# Nanobody edits against a Polaribacter thioredoxin domain-containing protein

The target is a thioredoxin domain-containing protein from Polaribacter, possibly a single domain of it.

Target sequence: MAMKKQILMFVIVFNSLITSYAQNNPVPEYLENNTFSKELLSFKMTNLEGKVVSLGEVLELHKGKKVVIDFWASWCRDCILDVPAAKKLKRKTINTDYVYISLDKDIERWKRAITYWKIKGDHYYIKEGWENELSKYVDLDWIPRYIVLDEAGVIKLPKALKISDKEIKEIVD

Starting nanobody (VHH), numbered sequentially along the chain: DVQLQESGGGLVQAGGSLRLSCAASGSSISDYHSGWWRQAPGKEREFVARITLSGRTKLADSVKGRFTISIDSAENTLALQMNRLKPEDTAVYYCFAIYDGQYWGQGTQVTVSS

Predicted structure:
């Protein structure tokens, strides 16, 4: 009786520590509750129509909405595995825009992947692939990578590695 | 393409040490962001440590001060030195490499007994 209660309490405490443990993937402090640096706003990306746009133009387009930025690539299995959960979240979050930034260097593969997986959102790619100033700025070392902005473009969540991360839902839901 | 194979897992008592190795072949491990994720039974994968292709390291807060990640370029291996092991570190440890593709090892079991 007392030993069974102690074992139960130990299990509960252990599970709580494991849950807290899942949140410890830190980023550089300058990303916390901050906007993208002024210098980075001129960073160039290419949209589905082949038009070159700046990061600043993309952020301005989405002002007034919360934004989930999704760094991905068509060759990234974990990115593709997140697509069903992302679709589910989009259905719940009508006041949130989804901005996809692809590291694909093969533009036709990128376009085919968007069509095949039915990935709805505002789509861009970085022709340089992974090695670029935006990736360096956000300390990009894994994809999928999610960054969540508030309606003013302030970074509220600088890093999540799954679209189902509770912190994403807490901001966008 | 790069192929990855982990070694060095096993059973160890709490407070003990283990060194995991990840042998890379086909390409240099230094051309990738590389590191370790782990997965305990019934839990989601969690980040452990990574080293960027520029040599910058990051460790999960739960392992900071206990684990060290390094690359031996001559042997083309990634290593994870694990000290002061706790039962909570029990998991399958997976080596990864990512840059222009996503690559994983098969995993190695680490079991830490109390």
């Amino acid at each position: 009786m007392a030993m069974k209660k102690q074992i139960l309490m130990f299990v509960i405490v252990f599970n709580s520590l494991i849950t807290s443990y899942a949140q410890n993937n830190p980023v550089p402090e300058y990303l916390e509750n901050n906007t993208f640096s002024k210098e980075l706003l001129s960073f160039k990306m290419t949209n589905l129509e082949g038009k070159v746009v700046s990061l600043g133009e993309v952020l301005e387009l989405h002002k007034g909405k919360k934004v989930v930025i999704d760094f991905w690539a068509s060759w990234c299995r974990d990115c593709i595995l997140d697509v069903p959960a992302a679709k589910k979240l989009k259905r719940k979050t009508i006041n949130t825009d989804y901005v996809y930034i692809s590291l694909d260097k093969d533009i036709e593969r990128w376009k085919r992947a968007i069509t095949y997986w039915k990935i709805k959102g505002d789509h861009y790619y970085i022709k340089e692939g992974w090695e670029n100033e935006l990736s360096k700025y956000v300390d990009l070392d894994w994809i999928p990578r999610y960054i969540v902005l508030d309606e003013a473009g302030v970074i509220k969540l600088p890093k999540a590695l799954k679209i189902s991360d509770k912190e994403i839902k807490e901001i966008v839901d | 393409d790069v192929q990855l194979q982990e070694s060095g897992g096993g059973l160890v008592q709490a407070g003990g040490s283990l060194r995991l190795s990840c042998a890379a072949s086909g390409s240099s491990i230094s051309d990738y962001h590389s590191g370790w994720w782990r997965q305990a039974p019934g839990k989601e994968r969690e980040f452990v440590a990574r080293i960027t292709l520029s040599g910058r390291t990051k460790l999960a807060d739960s392992v900071k001060g206990r684990f060290t990640i390094s690359i031996d370029s001559a042997e083309n291996t990634l290593a994870l030195q694990m000290n002061r092991l706790k039962p909570e570190d029990t998991a399958v440890y997976y080596c990864f490499a990512i840059y222009d593709g996503q690559y994983w090892g098969q995993g190695t079991q680490v079991t830490v007994s109390s």

All structures and changes in binding described here came from computation, not from experiment.

Mutant 1. Two CDR3 residues of the nanobody were changed, tyrosine 99 to lysine and aspartate 100 to tyrosine. Tyr99 had rested against the target's Trp130, while Asp100 only grazed the target's Trp75. Predicted affinity fell sharply, and the mutant could not be placed reliably on the target. Lysine may be a poor substitute for a ring lying against tryptophan, but either edit could have been responsible. Neither was kept.

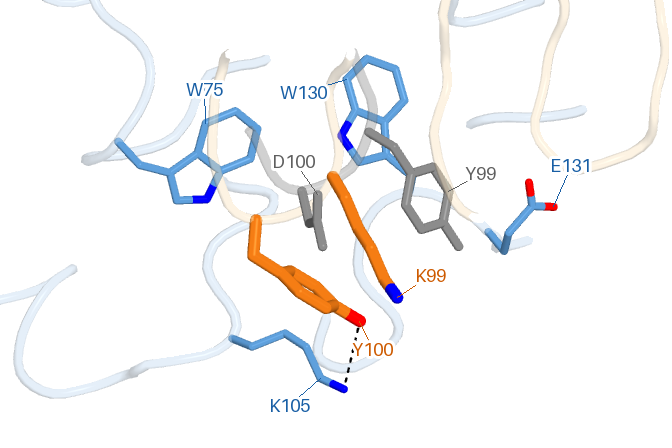
Tyrosine 99 to lysine and aspartate 100 to tyrosine near target Trp75, Lys105, Trp130 and Glu131, with old side chains gray, new ones orange and target residues blue. Throughout, dashed lines are the polar contacts of just the one model drawn; the description keeps to bonds found in a majority of the models.

Mutant 2. The edits were leucine 53 to phenylalanine in CDR2 and glycine 101 to arginine in CDR3. The old residues made only faint contact with the target, Leu53 at Glu131 and Gly101 at Trp75. There was a large fall in predicted affinity, with no dependable model of the complex. Such light contacts do not explain the loss, although glycine permits backbone shapes that CDR3 may need. The starting design stayed in place.

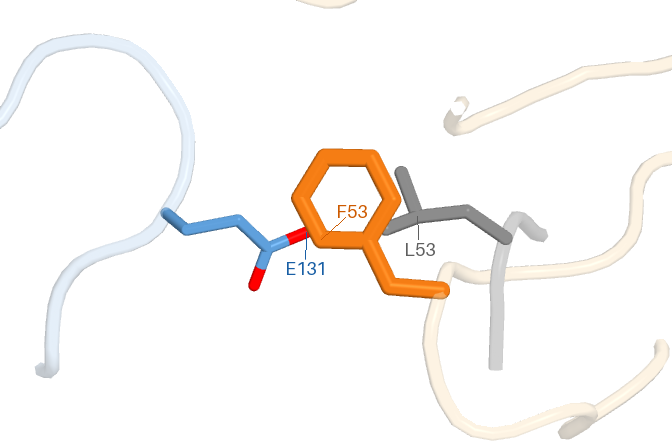
Leucine 53 to phenylalanine, shown with the target's Glu131.

Mutant 3. Lysine 58 to tryptophan in CDR2 was combined with aspartate 100 to tyrosine. Lys58 had formed salt bridges with the target's Asp139 and Asp141 and a hydrogen bond to its Pro26 backbone, while sitting near the like charge of its Lys159. Asp100 had brushed target Trp75. Predicted affinity dropped steeply, and the binding position became uncertain. Tryptophan might have been too bulky here, but the edit at 100 was shared with mutant 1 and could have been the common cause. Both edits were discarded.

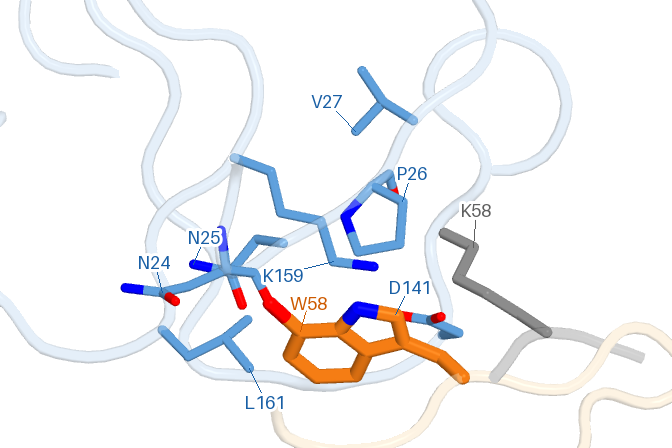
Lysine 58 to tryptophan among target residues including Pro26, Asp141 and Lys159.

Mutant 4. This mutant carried histidine 33 to asparagine in CDR1 and glutamine 102 to aspartate in CDR3. His33 had hydrogen-bonded to the target's Trp130 and lain against both it and Asp141. Gln102 had hydrogen-bonded to the target's Asp78 and touched its Trp142. Predicted affinity fell, so the pair was set aside. Asn33 kept only its packing with Trp130, and Asp102 contacted the target's Trp75 and Arg77 backbone instead of the former partners. A negative side chain was probably a poor neighbor for the acidic Asp78.

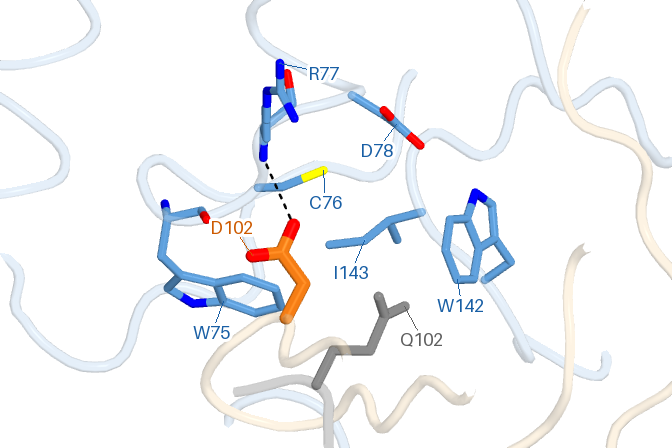
Glutamine 102 to aspartate, with target Trp75, Arg77, Asp78 and Trp142 among the residues drawn.

Mutant 5. Phenylalanine 96 to leucine and aspartate 100 to glutamate were made together in CDR3. Phe96 had leaned on the target's Trp142, and Asp100 had lightly touched its Trp75. Predicted affinity fell a long way, leaving no credible bound arrangement, and neither edit was retained. Both were chemically mild, and the contacts offered no clear explanation. If position 100 was responsible, preserving its charge was not enough.

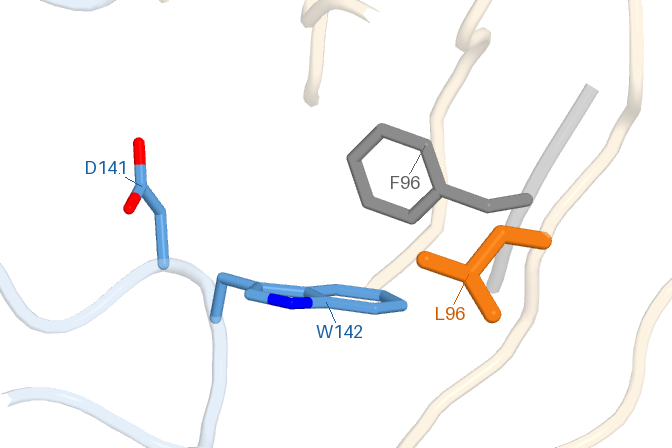
Phenylalanine 96 to leucine beside the target's Asp141 and Trp142.

Mutant 6. The edits were tyrosine 99 to threonine and glycine 101 to histidine. Tyr99 had lain against the target's Trp130, and Gly101 had skimmed its Trp75. The result was a steep fall in predicted affinity, and the nanobody's placement was unresolved. Threonine offers much less surface to tryptophan, and histidine may have constrained the loop, but the two effects could not be separated. The starting design remained the best design so far.

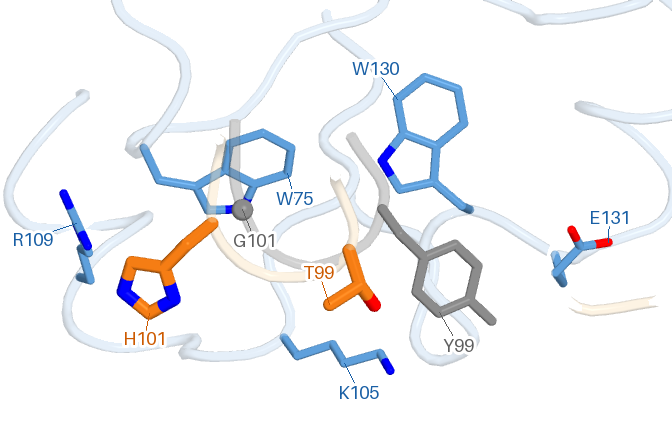
Tyrosine 99 to threonine and glycine 101 to histidine, with target Trp75, Lys105, Arg109, Trp130 and Glu131.

Mutant 7. Aspartate 100 to glycine was paired with glycine 101 to histidine, changing two CDR3 residues that made only marginal contact with the target's Trp75. Predicted affinity fell heavily, and no trustworthy complex emerged. Since little direct contact was at stake, these residues may serve to shape the loop and position their neighbors. The edits were dropped.

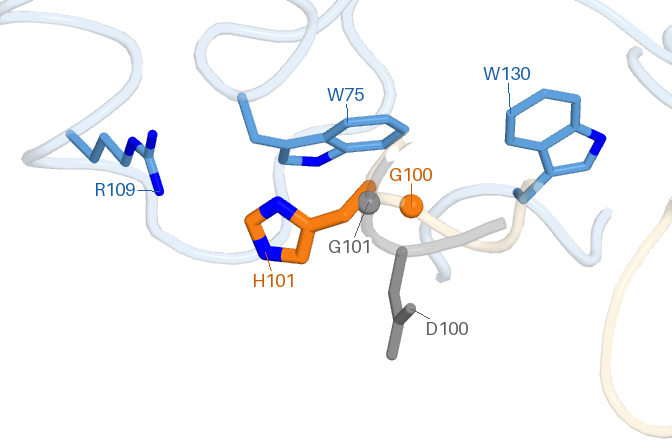
Aspartate 100 to glycine and glycine 101 to histidine, overlaid on the earlier complex near target Trp75, Arg109 and Trp130.

Mutant 8. Here the edits were leucine 53 to alanine and tyrosine 99 to phenylalanine. Leu53 had just reached the target's Glu131, and Tyr99 had sat against its Trp130. Predicted affinity went down sharply, and neither edit was kept. The nanobody shifted, bringing Ala53 against Glu131, while Phe99 left Trp130 and only brushed the target's Trp75 and Lys105. Framework Trp37 also lost contact with target Leu161. The tyrosine hydroxyl may help hold the ring in place, though shortening Leu53 could also have caused the shift.

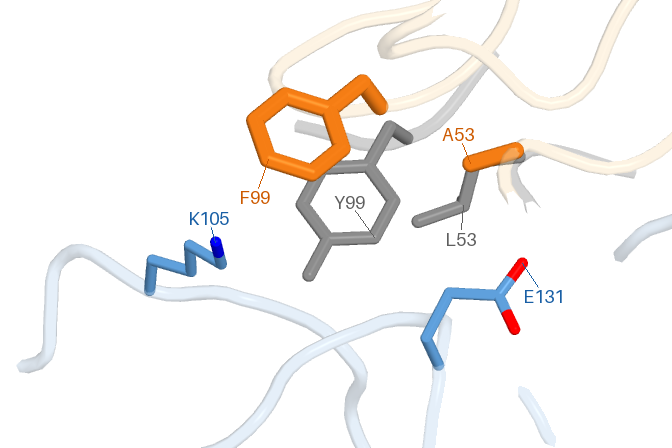
Leucine 53 to alanine and tyrosine 99 to phenylalanine near target Lys105 and Glu131, with the old nanobody overlaid on the new complex.

Mutant 9. CDR3 received isoleucine 98 to asparagine and glutamine 102 to alanine. Ile98 had nestled among the target's Trp75, Trp130 and Trp142. Gln102 had touched the same Trp142 and hydrogen-bonded to target Asp78. A large drop in predicted affinity followed, with no reliable binding position, and the mutant was discarded. Putting a polar group in a hydrophobic cluster and removing a hydrogen-bonding side chain were both plausible causes.

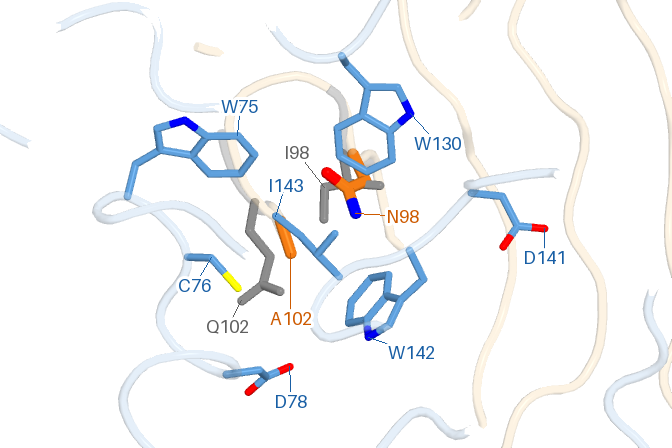
Isoleucine 98 to asparagine and glutamine 102 to alanine, overlaid on the earlier complex with target residues including Trp75, Asp78, Trp130 and Trp142.

Mutant 10. Tyrosine 99 to glutamate came with glutamine 102 to threonine. Tyr99 had contacted the target's Trp130, and Gln102 its Asp78 and Trp142. Predicted affinity fell, and the starting design was retained. The nanobody moved, with Glu99 forming a salt bridge to target Lys105 and Thr102 only grazing target Trp75. In CDR2, Ser54 gained a hydrogen bond to target Glu131 and Lys58 pressed against target Asp139, but framework Trp37 lost target Leu161. The new contacts apparently did not make up for those given up.

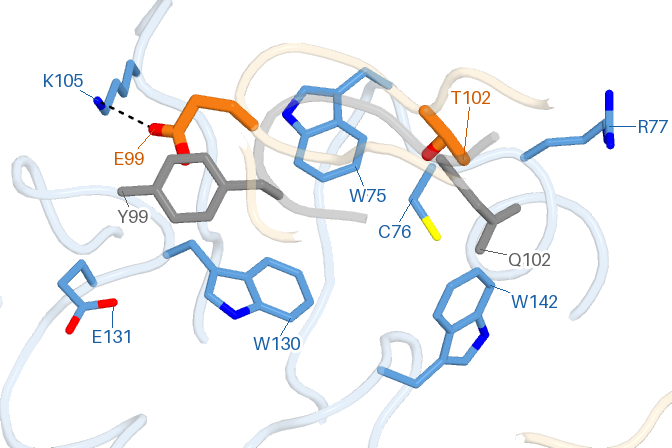
Tyrosine 99 to glutamate and glutamine 102 to threonine, with target residues including Trp75, Lys105, Trp130 and Trp142.

Mutant 11. Both edits were in CDR1, histidine 33 to asparagine and serine 34 to threonine. His33 had hydrogen-bonded to the target's Trp130 and touched its Asp141, whereas Ser34 had no consistent partner. Predicted affinity was essentially unchanged, and the edits were not carried forward. Asn33 made only light contact with target Trp130, Leu140 and Asp141, and Thr34 also lacked a partner. The histidine's hydrogen bond therefore seemed dispensable, which pointed to Asp102 as the likelier problem in mutant 4.

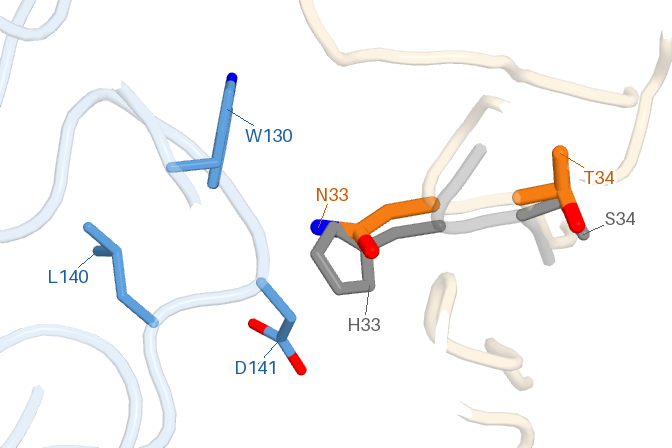
Histidine 33 to asparagine and serine 34 to threonine near target Trp130, Leu140 and Asp141.

Mutant 12. Lysine 58 to arginine was combined with phenylalanine 96 to threonine. Lys58 had bridged the target's Asp139 and Asp141 and bonded to its Pro26 backbone, close to its Lys159. Phe96 had rested on target Trp142. Predicted affinity rose, and this became the best design so far. Arg58 kept the Asp139 salt bridge without the close approach to Lys159, and Thr96 still touched Trp142. The nanobody's Arg50 lost its own bridge to Asp139 but gained contact with Trp142 and a hydrogen bond to the Asp141 backbone. Reduced repulsion or extra room beside Trp142 may have helped, though neither edit was tested alone.

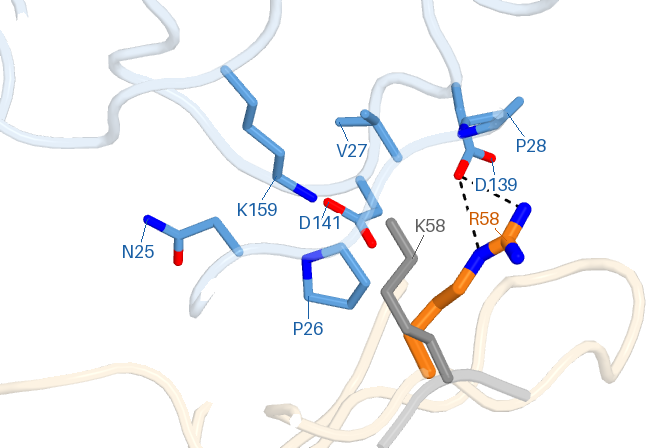
Lysine 58 to arginine, with target residues including Pro26, Asp139, Asp141 and Lys159.

Mutant 13. Histidine 33 to asparagine and tyrosine 99 to tryptophan were added to mutant 12. There, His33 had hydrogen-bonded to the target's Trp130 and touched its Asp141, and Tyr99 had lain against its Trp130 and Glu131. The pair raised predicted affinity and was carried forward. Trp99 kept both contacts and hydrogen-bonded to Trp130 through its own backbone, while Asn33 touched the target only lightly. The nanobody's Arg50 recovered its salt bridge to target Asp139 and gave up the contacts it had just gained. The larger ring may have suited this surface, but Asn33 could also have contributed.

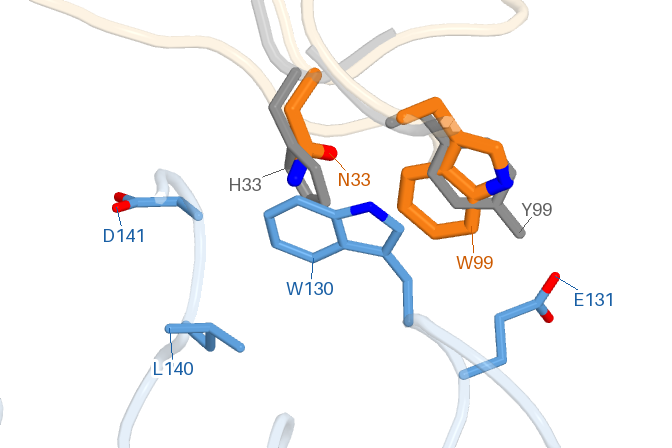
Histidine 33 to asparagine and tyrosine 99 to tryptophan beside target Trp130, Glu131, Leu140 and Asp141.

Mutant 14. Starting from mutant 13, the edits were arginine 50 to tyrosine in CDR2 and aspartate 100 to glycine. Arg50 had formed salt bridges with the target's Asp139 and Asp141, and Asp100 had grazed its Trp75. Predicted affinity fell sharply, and the complex could not be modelled with confidence. Tyrosine cannot balance two acidic groups, which probably mattered, although every earlier mutant altered at position 100 had fared similarly. Mutant 13 remained the best design so far.

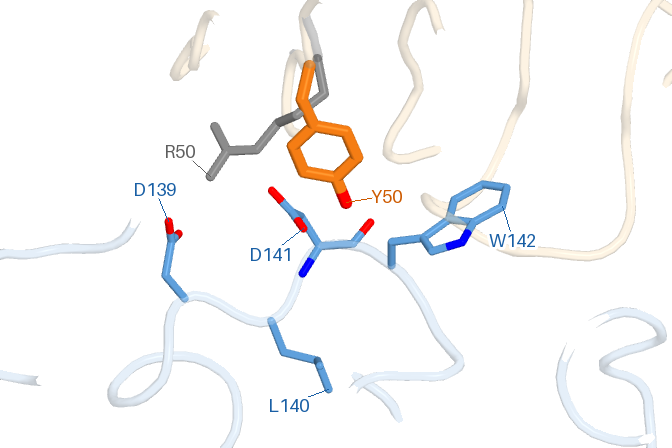
Arginine 50 to tyrosine, overlaid on the earlier complex with target Asp139, Leu140, Asp141 and Trp142.

Mutant 15. Arginine 58 to glycine and tryptophan 99 to tyrosine were made in mutant 13. Arg58 had touched the target's Pro26 and formed a salt bridge with its Asp139. Trp99 had lain against target Trp130 and Glu131, with a backbone hydrogen bond to the former. Predicted affinity rose, and both edits were kept. Gly58 merely brushed Pro26, while the restored Tyr99 contacted Trp130 and Glu131 and hydrogen-bonded to the latter. The nanobody's Asn33 settled against target Asp141 and its Leu53 against Glu131, although its Arg50 now sat near the like charge of target Lys159. Removing the side chain at 58 may have allowed a closer fit, but the credit could not be divided between the edits.

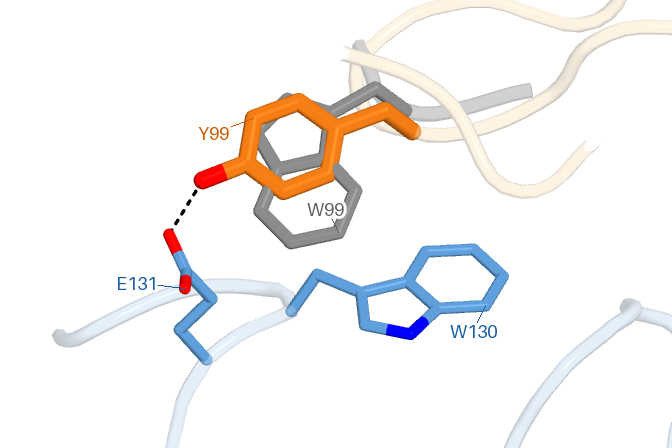
Tryptophan 99 to tyrosine beside the target's Trp130 and Glu131.

Mutant 15 was the best design overall, with a confidently modelled interface and a predicted affinity far above that of the start. Its net edits were histidine 33 to asparagine, lysine 58 to glycine and phenylalanine 96 to threonine.

Final sequence: DVQLQESGGGLVQAGGSLRLSCAASGSSISDYNSGWWRQAPGKEREFVARITLSGRTGLADSVKGRFTISIDSAENTLALQMNRLKPEDTAVYYCTAIYDGQYWGQGTQVTVSS

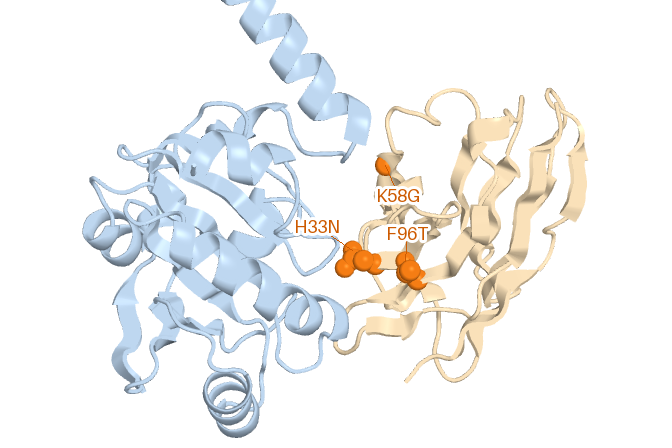
The whole final complex, with the target pale blue, the nanobody pale orange and the side chains that differ from the start as orange spheres.

The predictions favored a binder that covers the target's Trp75, Trp130 and Trp142. Hydrophobic Ile98 reached all three, while Thr96 and framework Trp37 and Trp104 lay against Trp142. Position 99 did best with a ring able to hydrogen-bond, tyrosine or tryptophan, beside target Trp130 and Glu131. Position 102 favored the long, neutral glutamine, which bonded to target Asp78 and the Ile143 backbone. Around this core, the binder's Arg50 and Arg56 supplied positive charge to the acidic patch of target Asp139 and Asp141, and framework Glu44 paired with target Lys162. Smaller side chains were accommodated at binder positions 33, 58 and 96.

The predictions weighed against replacing the binder's Asp100 or Gly101, despite their slight contact with the target. They also disfavored mutants with a polar residue at 98, a non-aromatic residue or phenylalanine at 99, a shorter or acidic residue at 102, a changed Leu53, tryptophan at 58 or no positive charge at 50. Because every mutant carried two edits, these preferences remain inferences.